Side-chain changes in a minibinder against heme oxygenase

A lone tryptophan lies among the arginines, histidines and nonpolar residues of a largely helical site on the target, a heme oxygenase from Hyphomicrobiales.

Target sequence: MEVEAADTTPAIAMMRAATGEAHRRLEDRLAAVAQLSHPERRAELLQRYAALHIPARAALATELEAVPDLDFPDRCRANLLFPFVGRKPLPPFPRPASRAEALGLLYVLEGSTLGGRYIMRALAEQGIDDPDLAFLDPYGHATGVRWRGFLSVLERETAGDADRIKEATRGAIRGFDHAEQVLCEEEP

Starting minibinder, 66 residues: GYKSIEAHTKKEAKEAHKELVAEIKKNPGDLMLKEMAEFLQDALDDVDDDDDDDDRELIIYLDFGF

Structure prediction before any mutation:
Amino acid sequence: MEVEAADTTPAIAMMRAATGEAHRRLEDRLAAVAQLSHPERRAELLQRYAALHIPARAALATELEAVPDLDFPDRCRANLLFPFVGRKPLPPFPRPASRAEALGLLYVLEGSTLGGRYIMRALAEQGIDDPDLAFLDPYGHATGVRWRGFLSVLERETAGDADRIKEATRGAIRGFDHAEQVLCEEEP
Amino acid sequence: GYKSIEAHTKKEAKEAHKELVAEIKKNPGDLMLKEMAEFLQDALDDVDDDDDDDDRELIIYLDFGF
């Protein structure tokens, strides 16, 4: 038996429910530890990470730069990835129609910092310590605090507002679909 | 692989941590379990050590992945 919450399920719960399968599929297709273990595949994947994160900064800044307590500029990884830009045009990052949708898109990028710490540890166990991979773990010890801070802002901006919860959920769905396309498809 | 944790209180986070420690003993080479356990311990340490209230809110949504 399903018990319906009065008017609002928290945005994070909706976003996780809507994107769990896409997240699992992205990780399976990406196989980041396996690809980053080989220098040629590492170089190719770095170009794809650059193609993901560099356009994301410009696409999200309009909605997110002034959001209180988010500190969006410090969440941008684009500066760590400029050295790896290839010659092809970068695919456009989805443009949010609202602050809530922008937070949903950022959820995908910020959530990847949790996986990045695991990826770095797994590569270190294989004897791989490549400074080109610094973008995977941008926060080090602060990763948990940064993640919980992001969730706090997301809740503040969406709580009790069904339209904003739907907008954030759409952002998360679009974000995972875009990340899979850029990181896993044959050509950007 | 993909792993996730959800907790809403200090008590739930402590219980999740105990389960992770037990699972790590069964799978000592699983680096993701170790990262998850470290994350939970850091979150538990961030709540005031003077607070014995196990029902205190501590929101954890971990979806380790790409």
């Amino acid at each position: 038996m399903e018990v319906e919450a009065a008017d609002t399920t928290p945005a994070i719960a909706m976003m996780r429910a809507a994107t769990g399968e896409a997240h699992r599929r992205l990780e399976d297709r990406l196989a980041a530890v396996a690809q980053l273990s080989h220098p040629e595949r590492r170089a190719e994947l770095l170009q794809r990470y650059a193609a993901l994160h560099i356009p994301a900064r410009a696409a999200l800044a309009t909605e997110l730069e002034a959001v209180p307590d988010l500190d969006f500029p410090d969440r941008c990884r684009a500066n760590l990835l400029f050295p790896f830009v290839g010659r092809k045009p970068l695919p456009p990052f989805p443009r949010p129609a609202s602050r809530a949708e922008a937070l949903g898109l950022l959820y995908v990028l910020e959530g990847s910092t949790l996986g990045g710490r695991y990826i770095m540890r797994a590569l270190a166990e294989q004897g791989i310590d490549d400074p080109d991979l610094a973008f995977l773990d941008p926060y080090g010890h602060a990763t948990g605090v940064r993640w919980r801070g992001f969730l706090s802002v997301l809740e503040r901006e969406t709580a009790g507002d069904a339209d904003r919860i739907k907008e954030a959920t759409r952002g998360a769905i679009r974000g995972f679909d875009h990340a899979e396309q850029v990181l896993c498809e044959e050509e950007p | 692989g993909y792993k996730s944790i959800e907790a809403h209180t200090k008590k739930e986070a402590k219980e999740a941590h105990k389960e992770l420690v037990a699972e790590i003993k069964k799978n000592p080479g699983d680096l993701m379990l170790k990262e998850m356990a470290e994350f939970l311990q850091d979150a538990l340490d961030d709540v005031d050590d003077d607070d014995d209230d196990d029902d205190r809110e501590l929101i954890i949504y971990l979806d380790f992945g790409f």

Every structure and every shift in binding described here comes from computation, not from experiment. Each round applies its changes to the baseline, meaning the best design so far. The first baseline is the starting design, which cannot be placed on the target with confidence.

Round 1 makes S4M and F66Y, and predicted binding is reduced. The changes fall in the binder's first strand and at its C-terminus. Neither design has a reliable placement, so contacts cannot explain the difference, and the starting design stays.

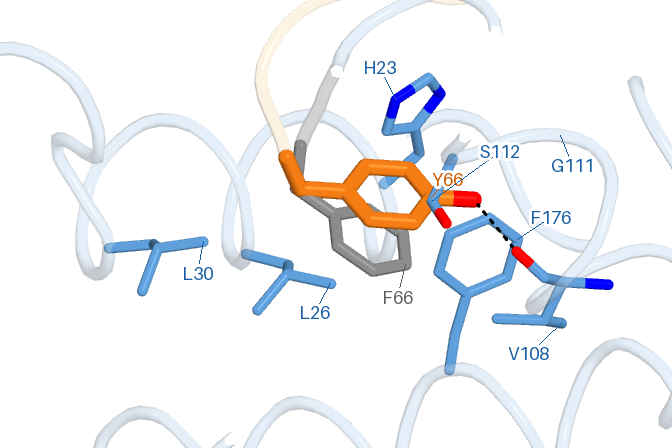
F66Y near target L26, V108 and S112, with the old side chain gray, the new one orange and target residues blue. Only one of the repeated predictions is pictured each time, with dashes for its possible hydrogen bonds; the discussion ignores those that don't recur across predictions.

Round 2 introduces E35V and D46E, and the modelled interface improves. The binder now has a defined position, with both residues facing the target from its second helix. V35 rests against target Y118 and R121, while E46 touches target V145 and forms a salt bridge with target R148. Valine plausibly suits the tyrosine ring, and glutamate reaches farther than aspartate, but their contributions cannot be separated. Both are kept.

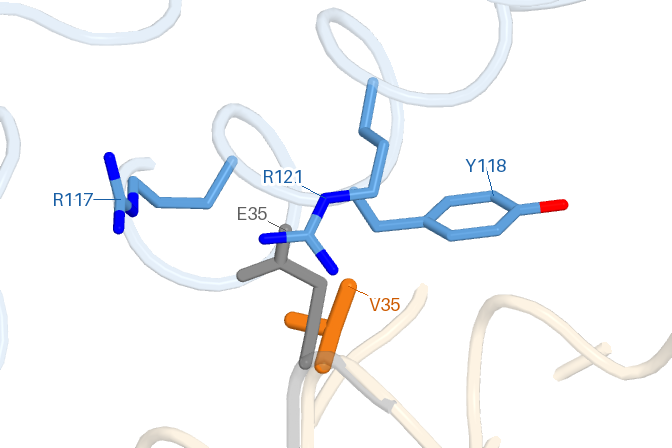
E35V beside target R117, Y118 and R121.

In round 3, A16F and F66L are expected to reduce affinity. Binder position 16, in the first helix, makes no lasting contact in either form. The terminal F66 lies against target L26, V108, S112 and L183, whereas leucine retains only L26 and S112 and probably fills this mostly nonpolar pocket less well. Binder D63 gains a contact with target H23, but the baseline stands.

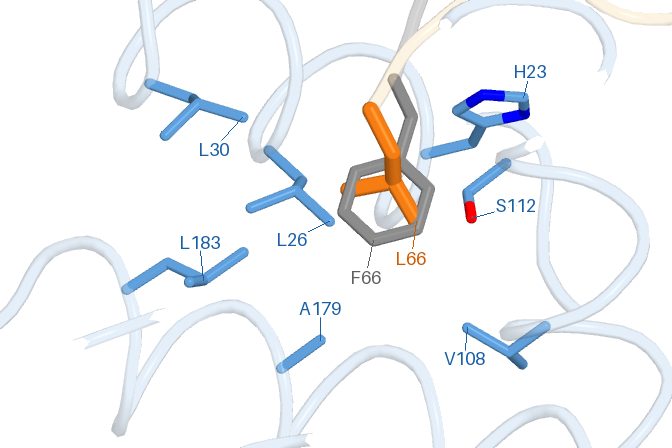
F66L among target L26, V108, S112 and L183.

Round 4 tries E6M and E38R, and computed binding goes down. In the baseline, E6 on the first strand pairs with target R16, and E38 on the second helix with target R121. The variant cannot be placed reliably and is dropped. Removing one negative charge and reversing another, each opposite an arginine, is a likely cause.

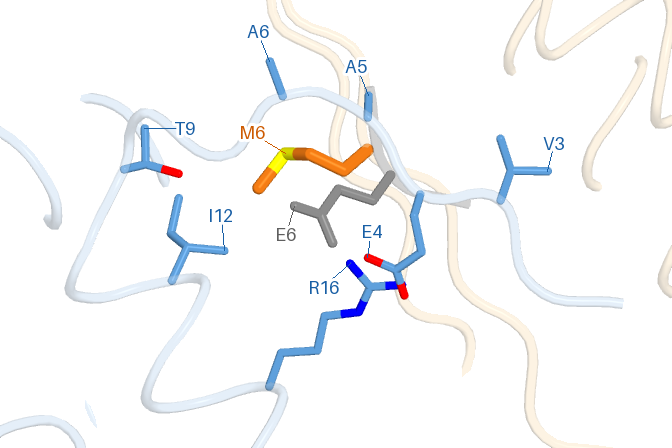
E6M with target T9, I12 and R16.

With D42S and F64I in round 5, predicted binding is improved. D42 had no steady partner, but S42, on the second helix, hydrogen bonds to target R148 through both backbone and side chain. On the second strand, I64 keeps the contact that phenylalanine made with target L114. Binder E38 also gains a salt bridge to target R117, and binder A43 meets target R148. The serine's bonds offer an explanation, though neither change is tested alone. Both enter the baseline.

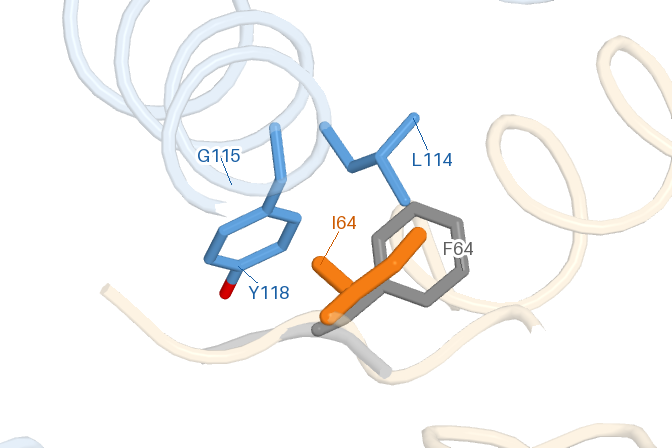
F64I beside target L114, G115 and Y118.

Round 6 combines E38G, S42Q and E46R, and the modelled interface deteriorates sharply. The variant has no dependable placement and is discarded. Glycine cannot make the salt bridges of E38 with target R117 and R121, and may loosen the helix. Beside target R148, a longer side chain replaces the hydrogen-bonding serine, and a like charge replaces the glutamate partner. Any of these could contribute.

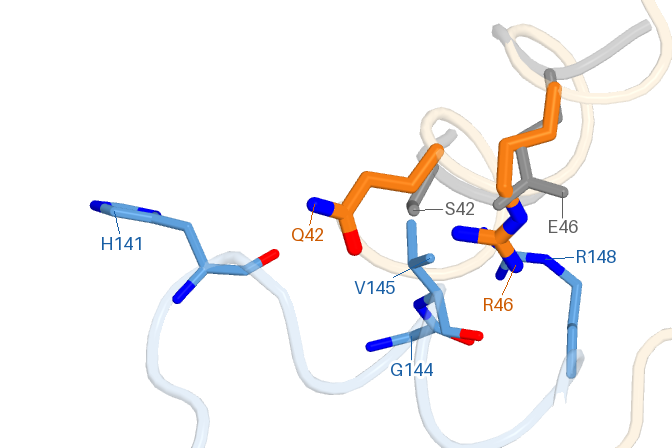
S42Q and E46R, laid onto the earlier design's pose, near target H141, G144, V145 and R148.

Round 7 brings M32V and E46Y, which are expected to reduce affinity greatly. V32, on the second helix, still contacts target Y118 as methionine did. Y46, however, only grazes target R148 where glutamate formed a salt bridge, and binder S42 loses its backbone hydrogen bond to that arginine. These losses seem to outweigh a new contact between binder K3 and target E27. Neither change is kept.

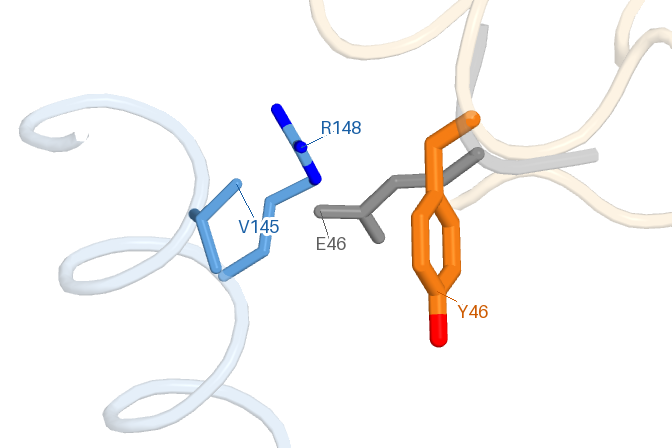
E46Y with target V145 and R148.

In round 8, K3N, S42W and F66M send computed binding far down. K3 had no lasting contact, but S42 bonded to target R148, and F66 sat among target L26, V108, S112, F176 and L183. Tryptophan may be too bulky for the serine's place, and methionine lacks a flat ring. With no trustworthy placement for the variant, these remain inferences. The baseline is retained.

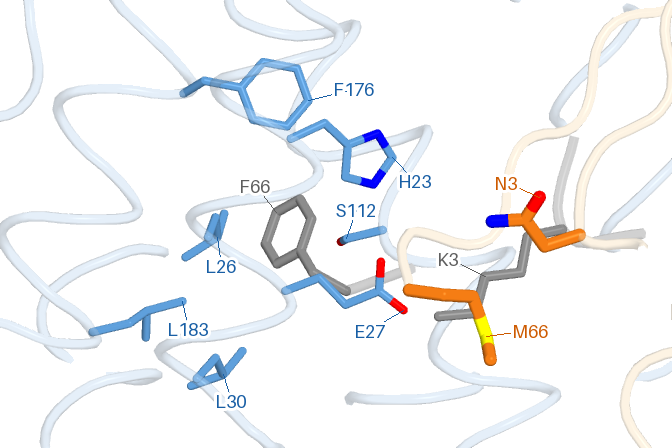
F66M and K3N, laid onto the earlier design's pose, with target L26, E27, S112, F176 and L183.

Round 9 makes V35N and L62M, and predicted binding is greatly reduced. N35 still touches target Y118 but hydrogen bonds to target R121 in place of valine's nonpolar contact. M62, on the second strand, settles against target L114, which leucine only brushed. Elsewhere, binder L31 loses target R121, and binder S42 loses its hydrogen bonds to target R148. The second helix appears less well seated, and the variant is set aside.

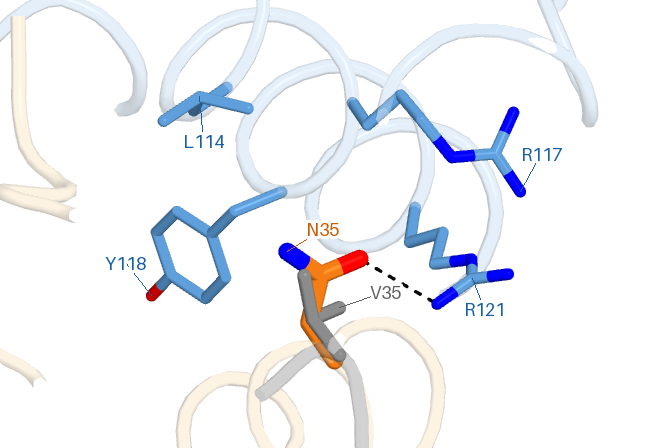
V35N among target L114, R117, Y118 and R121.

Round 10 pairs I5S with E46R, and computed binding goes down steeply. I5 made only slight contact with target R16, whereas E46 formed a salt bridge with target R148. As in round 6, a variant carrying R46 cannot be positioned with confidence. Repulsion between arginines would fit both results, although serine might also weaken the first strand. Both changes are dropped.

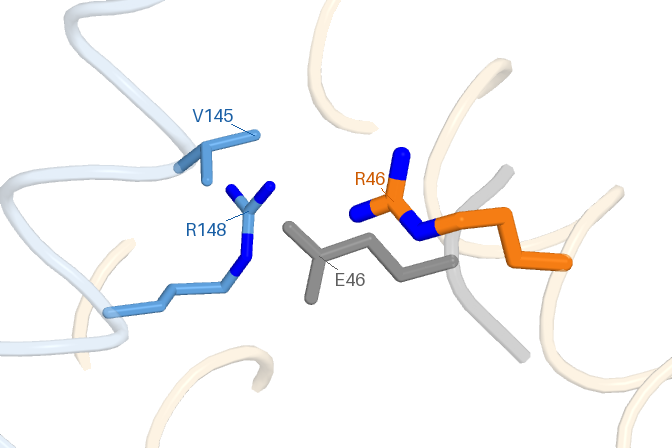
E46R, laid onto the earlier design's pose, beside target V145 and R148.

Under M32F and D63W in round 11, the modelled interface deteriorates severely. F32 scarcely reaches target Y118, against which methionine lay. On the second strand, W63 trades a salt bridge with target R16 for contacts with target H23, Y107, G111, W147 and F176. Binder I64 moves from target L114 to Y118, and binder F39 loses target G144. Despite its added contacts, the large ring may displace its neighbours. The baseline holds.

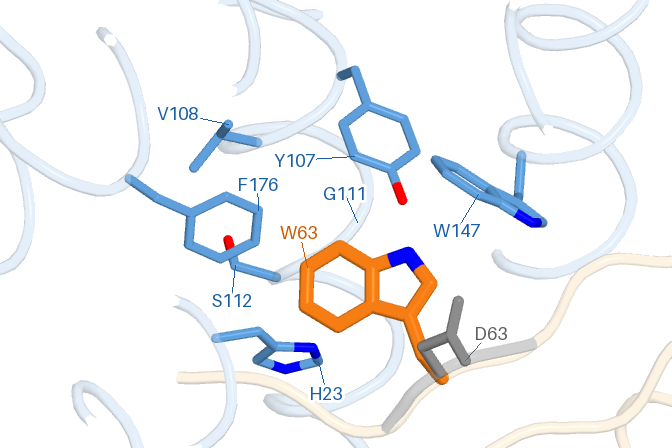
D63W among target H23, Y107, G111, W147 and F176.

Round 12 tests I64L and F66V, and predicted binding is much reduced. I64 had rested on target L114 and F66 in the pocket around target L26 and L183, but the variant's position is uncertain. Valine may be too short for that pocket, in line with round 3, though the leucine could share responsibility. Neither is carried forward.

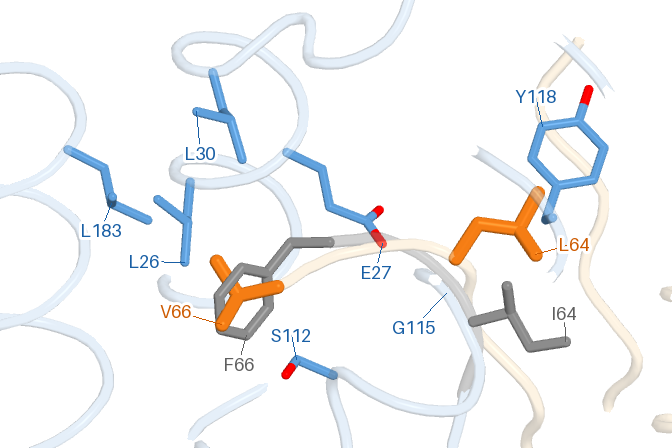
F66V and I64L with target L26, S112, G115, Y118 and L183.

In round 13, A43N and F66Y are expected to reduce affinity substantially. No reliable placement emerges, and the pair is rejected. Asparagine may crowd the spot where the small A43 met target R148, while tyrosine adds a hydroxyl that the mostly nonpolar surroundings of F66 may not satisfy.

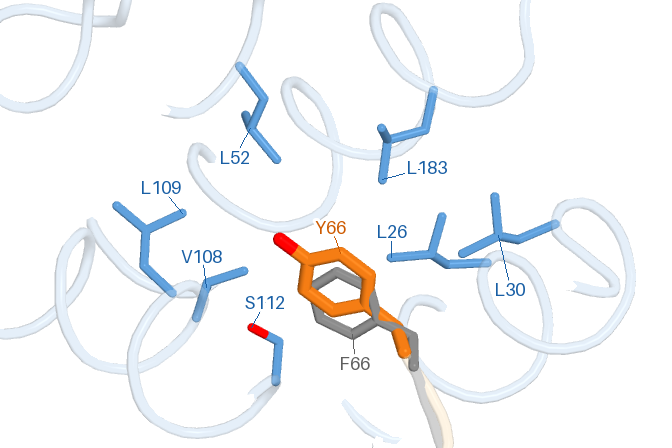
F66Y near target L26, V108, L109, S112 and L183.

Round 14 combines V21L, E23K and L33A, and computed binding goes up. Binder positions 21 and 23 lie in the first helix and 33 in the second, and none has a steady target contact before or after. A hydrogen bond does appear between binder S4 and target R16. Direct contacts do not explain the gain, which may come through the binder's own fold. All three changes join the baseline.

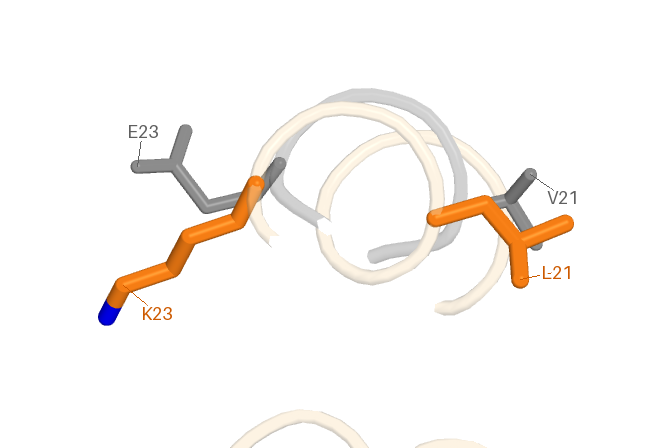
V21L and E23K, with no target residue close enough to be drawn.

Round 15 introduces Y2H, E6H and G65N, and predicted binding is strongly reduced. In the N-terminal loop, H2 keeps target H23 but exchanges target R24 for E27. H6 touches and hydrogen bonds to target R16, without the former salt bridge. N65 contacts target H23 and G111, replacing glycine's backbone hydrogen bond to that histidine with a side-chain one. The lost charge pair or the loss of glycine's flexibility may matter. The baseline stays.

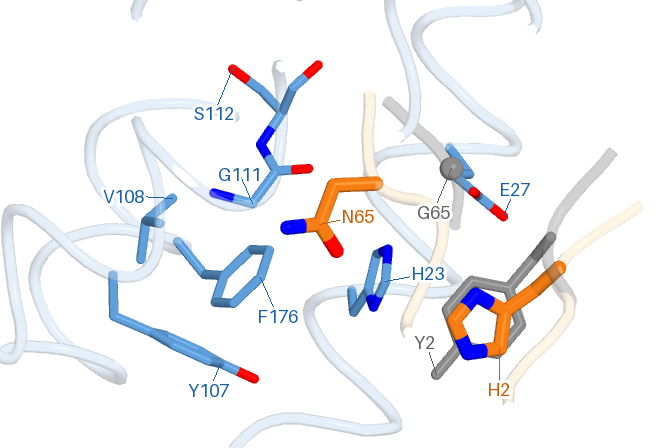
G65N and Y2H with target H23, E27 and G111.

With M32L and F39N in round 16, the modelled interface deteriorates. L32 preserves the contact with target Y118. F39, on the second helix, spanned target L114, R117, T143 and G144, whereas asparagine only touches L114 and hydrogen bonds to R117. Binder S42 gains bonds to the backbone of target H141 and G144, but binder A43 loses its contact and E46 its salt bridge with target R148, and binder I64 leaves target L114. The ring probably helps seat the helix. Neither change is retained.

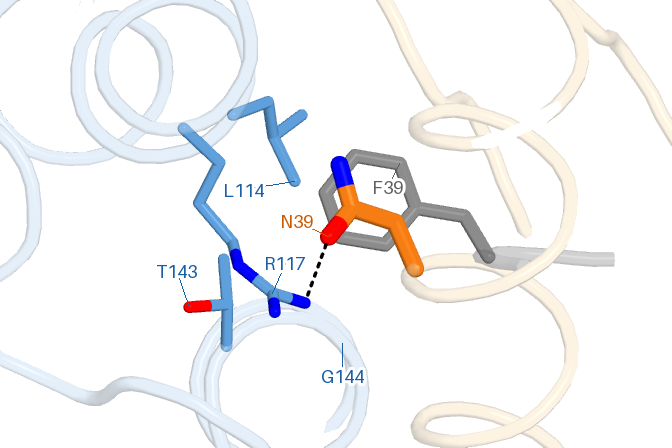
F39N among target L114, R117, T143 and G144.

Round 17 makes K34Q and I59S, which are expected to enhance affinity. Q34, on the second helix, lightly brushes target R121, where lysine had no steady contact. Binder loop position 59 has no lasting partner either way. New contacts join binder E6 to target R16, binder L31 to target E125, and binder V35 to target R117. Removing a positive charge near the target's arginines may help, though this is not isolated. Both changes are kept.

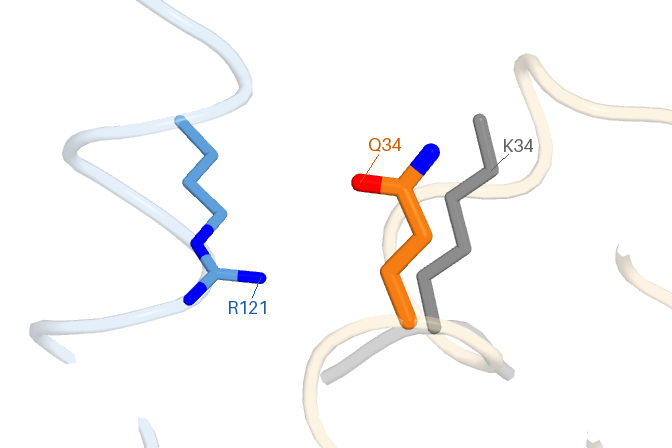
K34Q beside target R121.

The round 17 design is the best overall, with a confidently modelled interface and predicted binding far better than at the start. It carries V21L, E23K, L33A, K34Q, E35V, D42S, D46E, I59S and F64I.

Final sequence: GYKSIEAHTKKEAKEAHKELLAKIKKNPGDLMAQVMAEFLQSALDEVDDDDDDDDRELSIYLDIGF

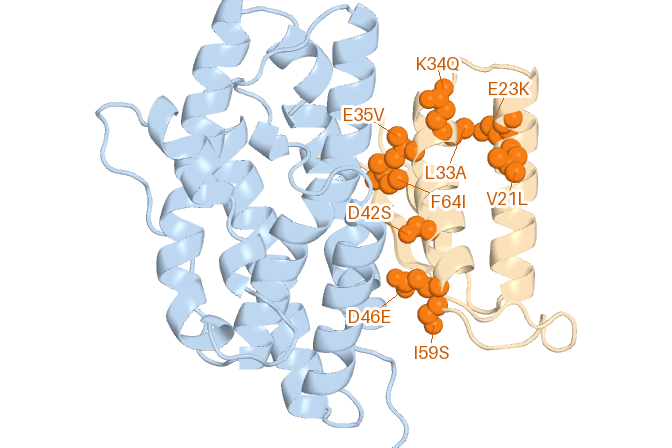
The whole final complex, with the target pale blue, the binder pale orange and side chains that differ from the start as orange spheres.

The predictions favor a binder that answers the target's arginines with acidic side chains: E6 and D63 for target R16, E38 for target R117 and R121, and E46 for target R148, supported by a small hydrogen-bonding S42 and a compact A43. They also favor a nonpolar face on the second helix, with L31, M32 and V35 around target Y118, and the aromatic F39 joining the strand's I64 at target L114. At the binder's tail, G65 offers its backbone to target H23, and phenylalanine at 66 suits the pocket lined by target L26 and L183.

Because the changes come in groups, these preferences for single positions are inferred. The predictions disfavor variants that remove or reverse the paired negative charges, put bulky residues at binder positions 42 or 63, place asparagine at 35, 39, 43 or 65, or replace F66, even where the new side chain makes contacts of its own.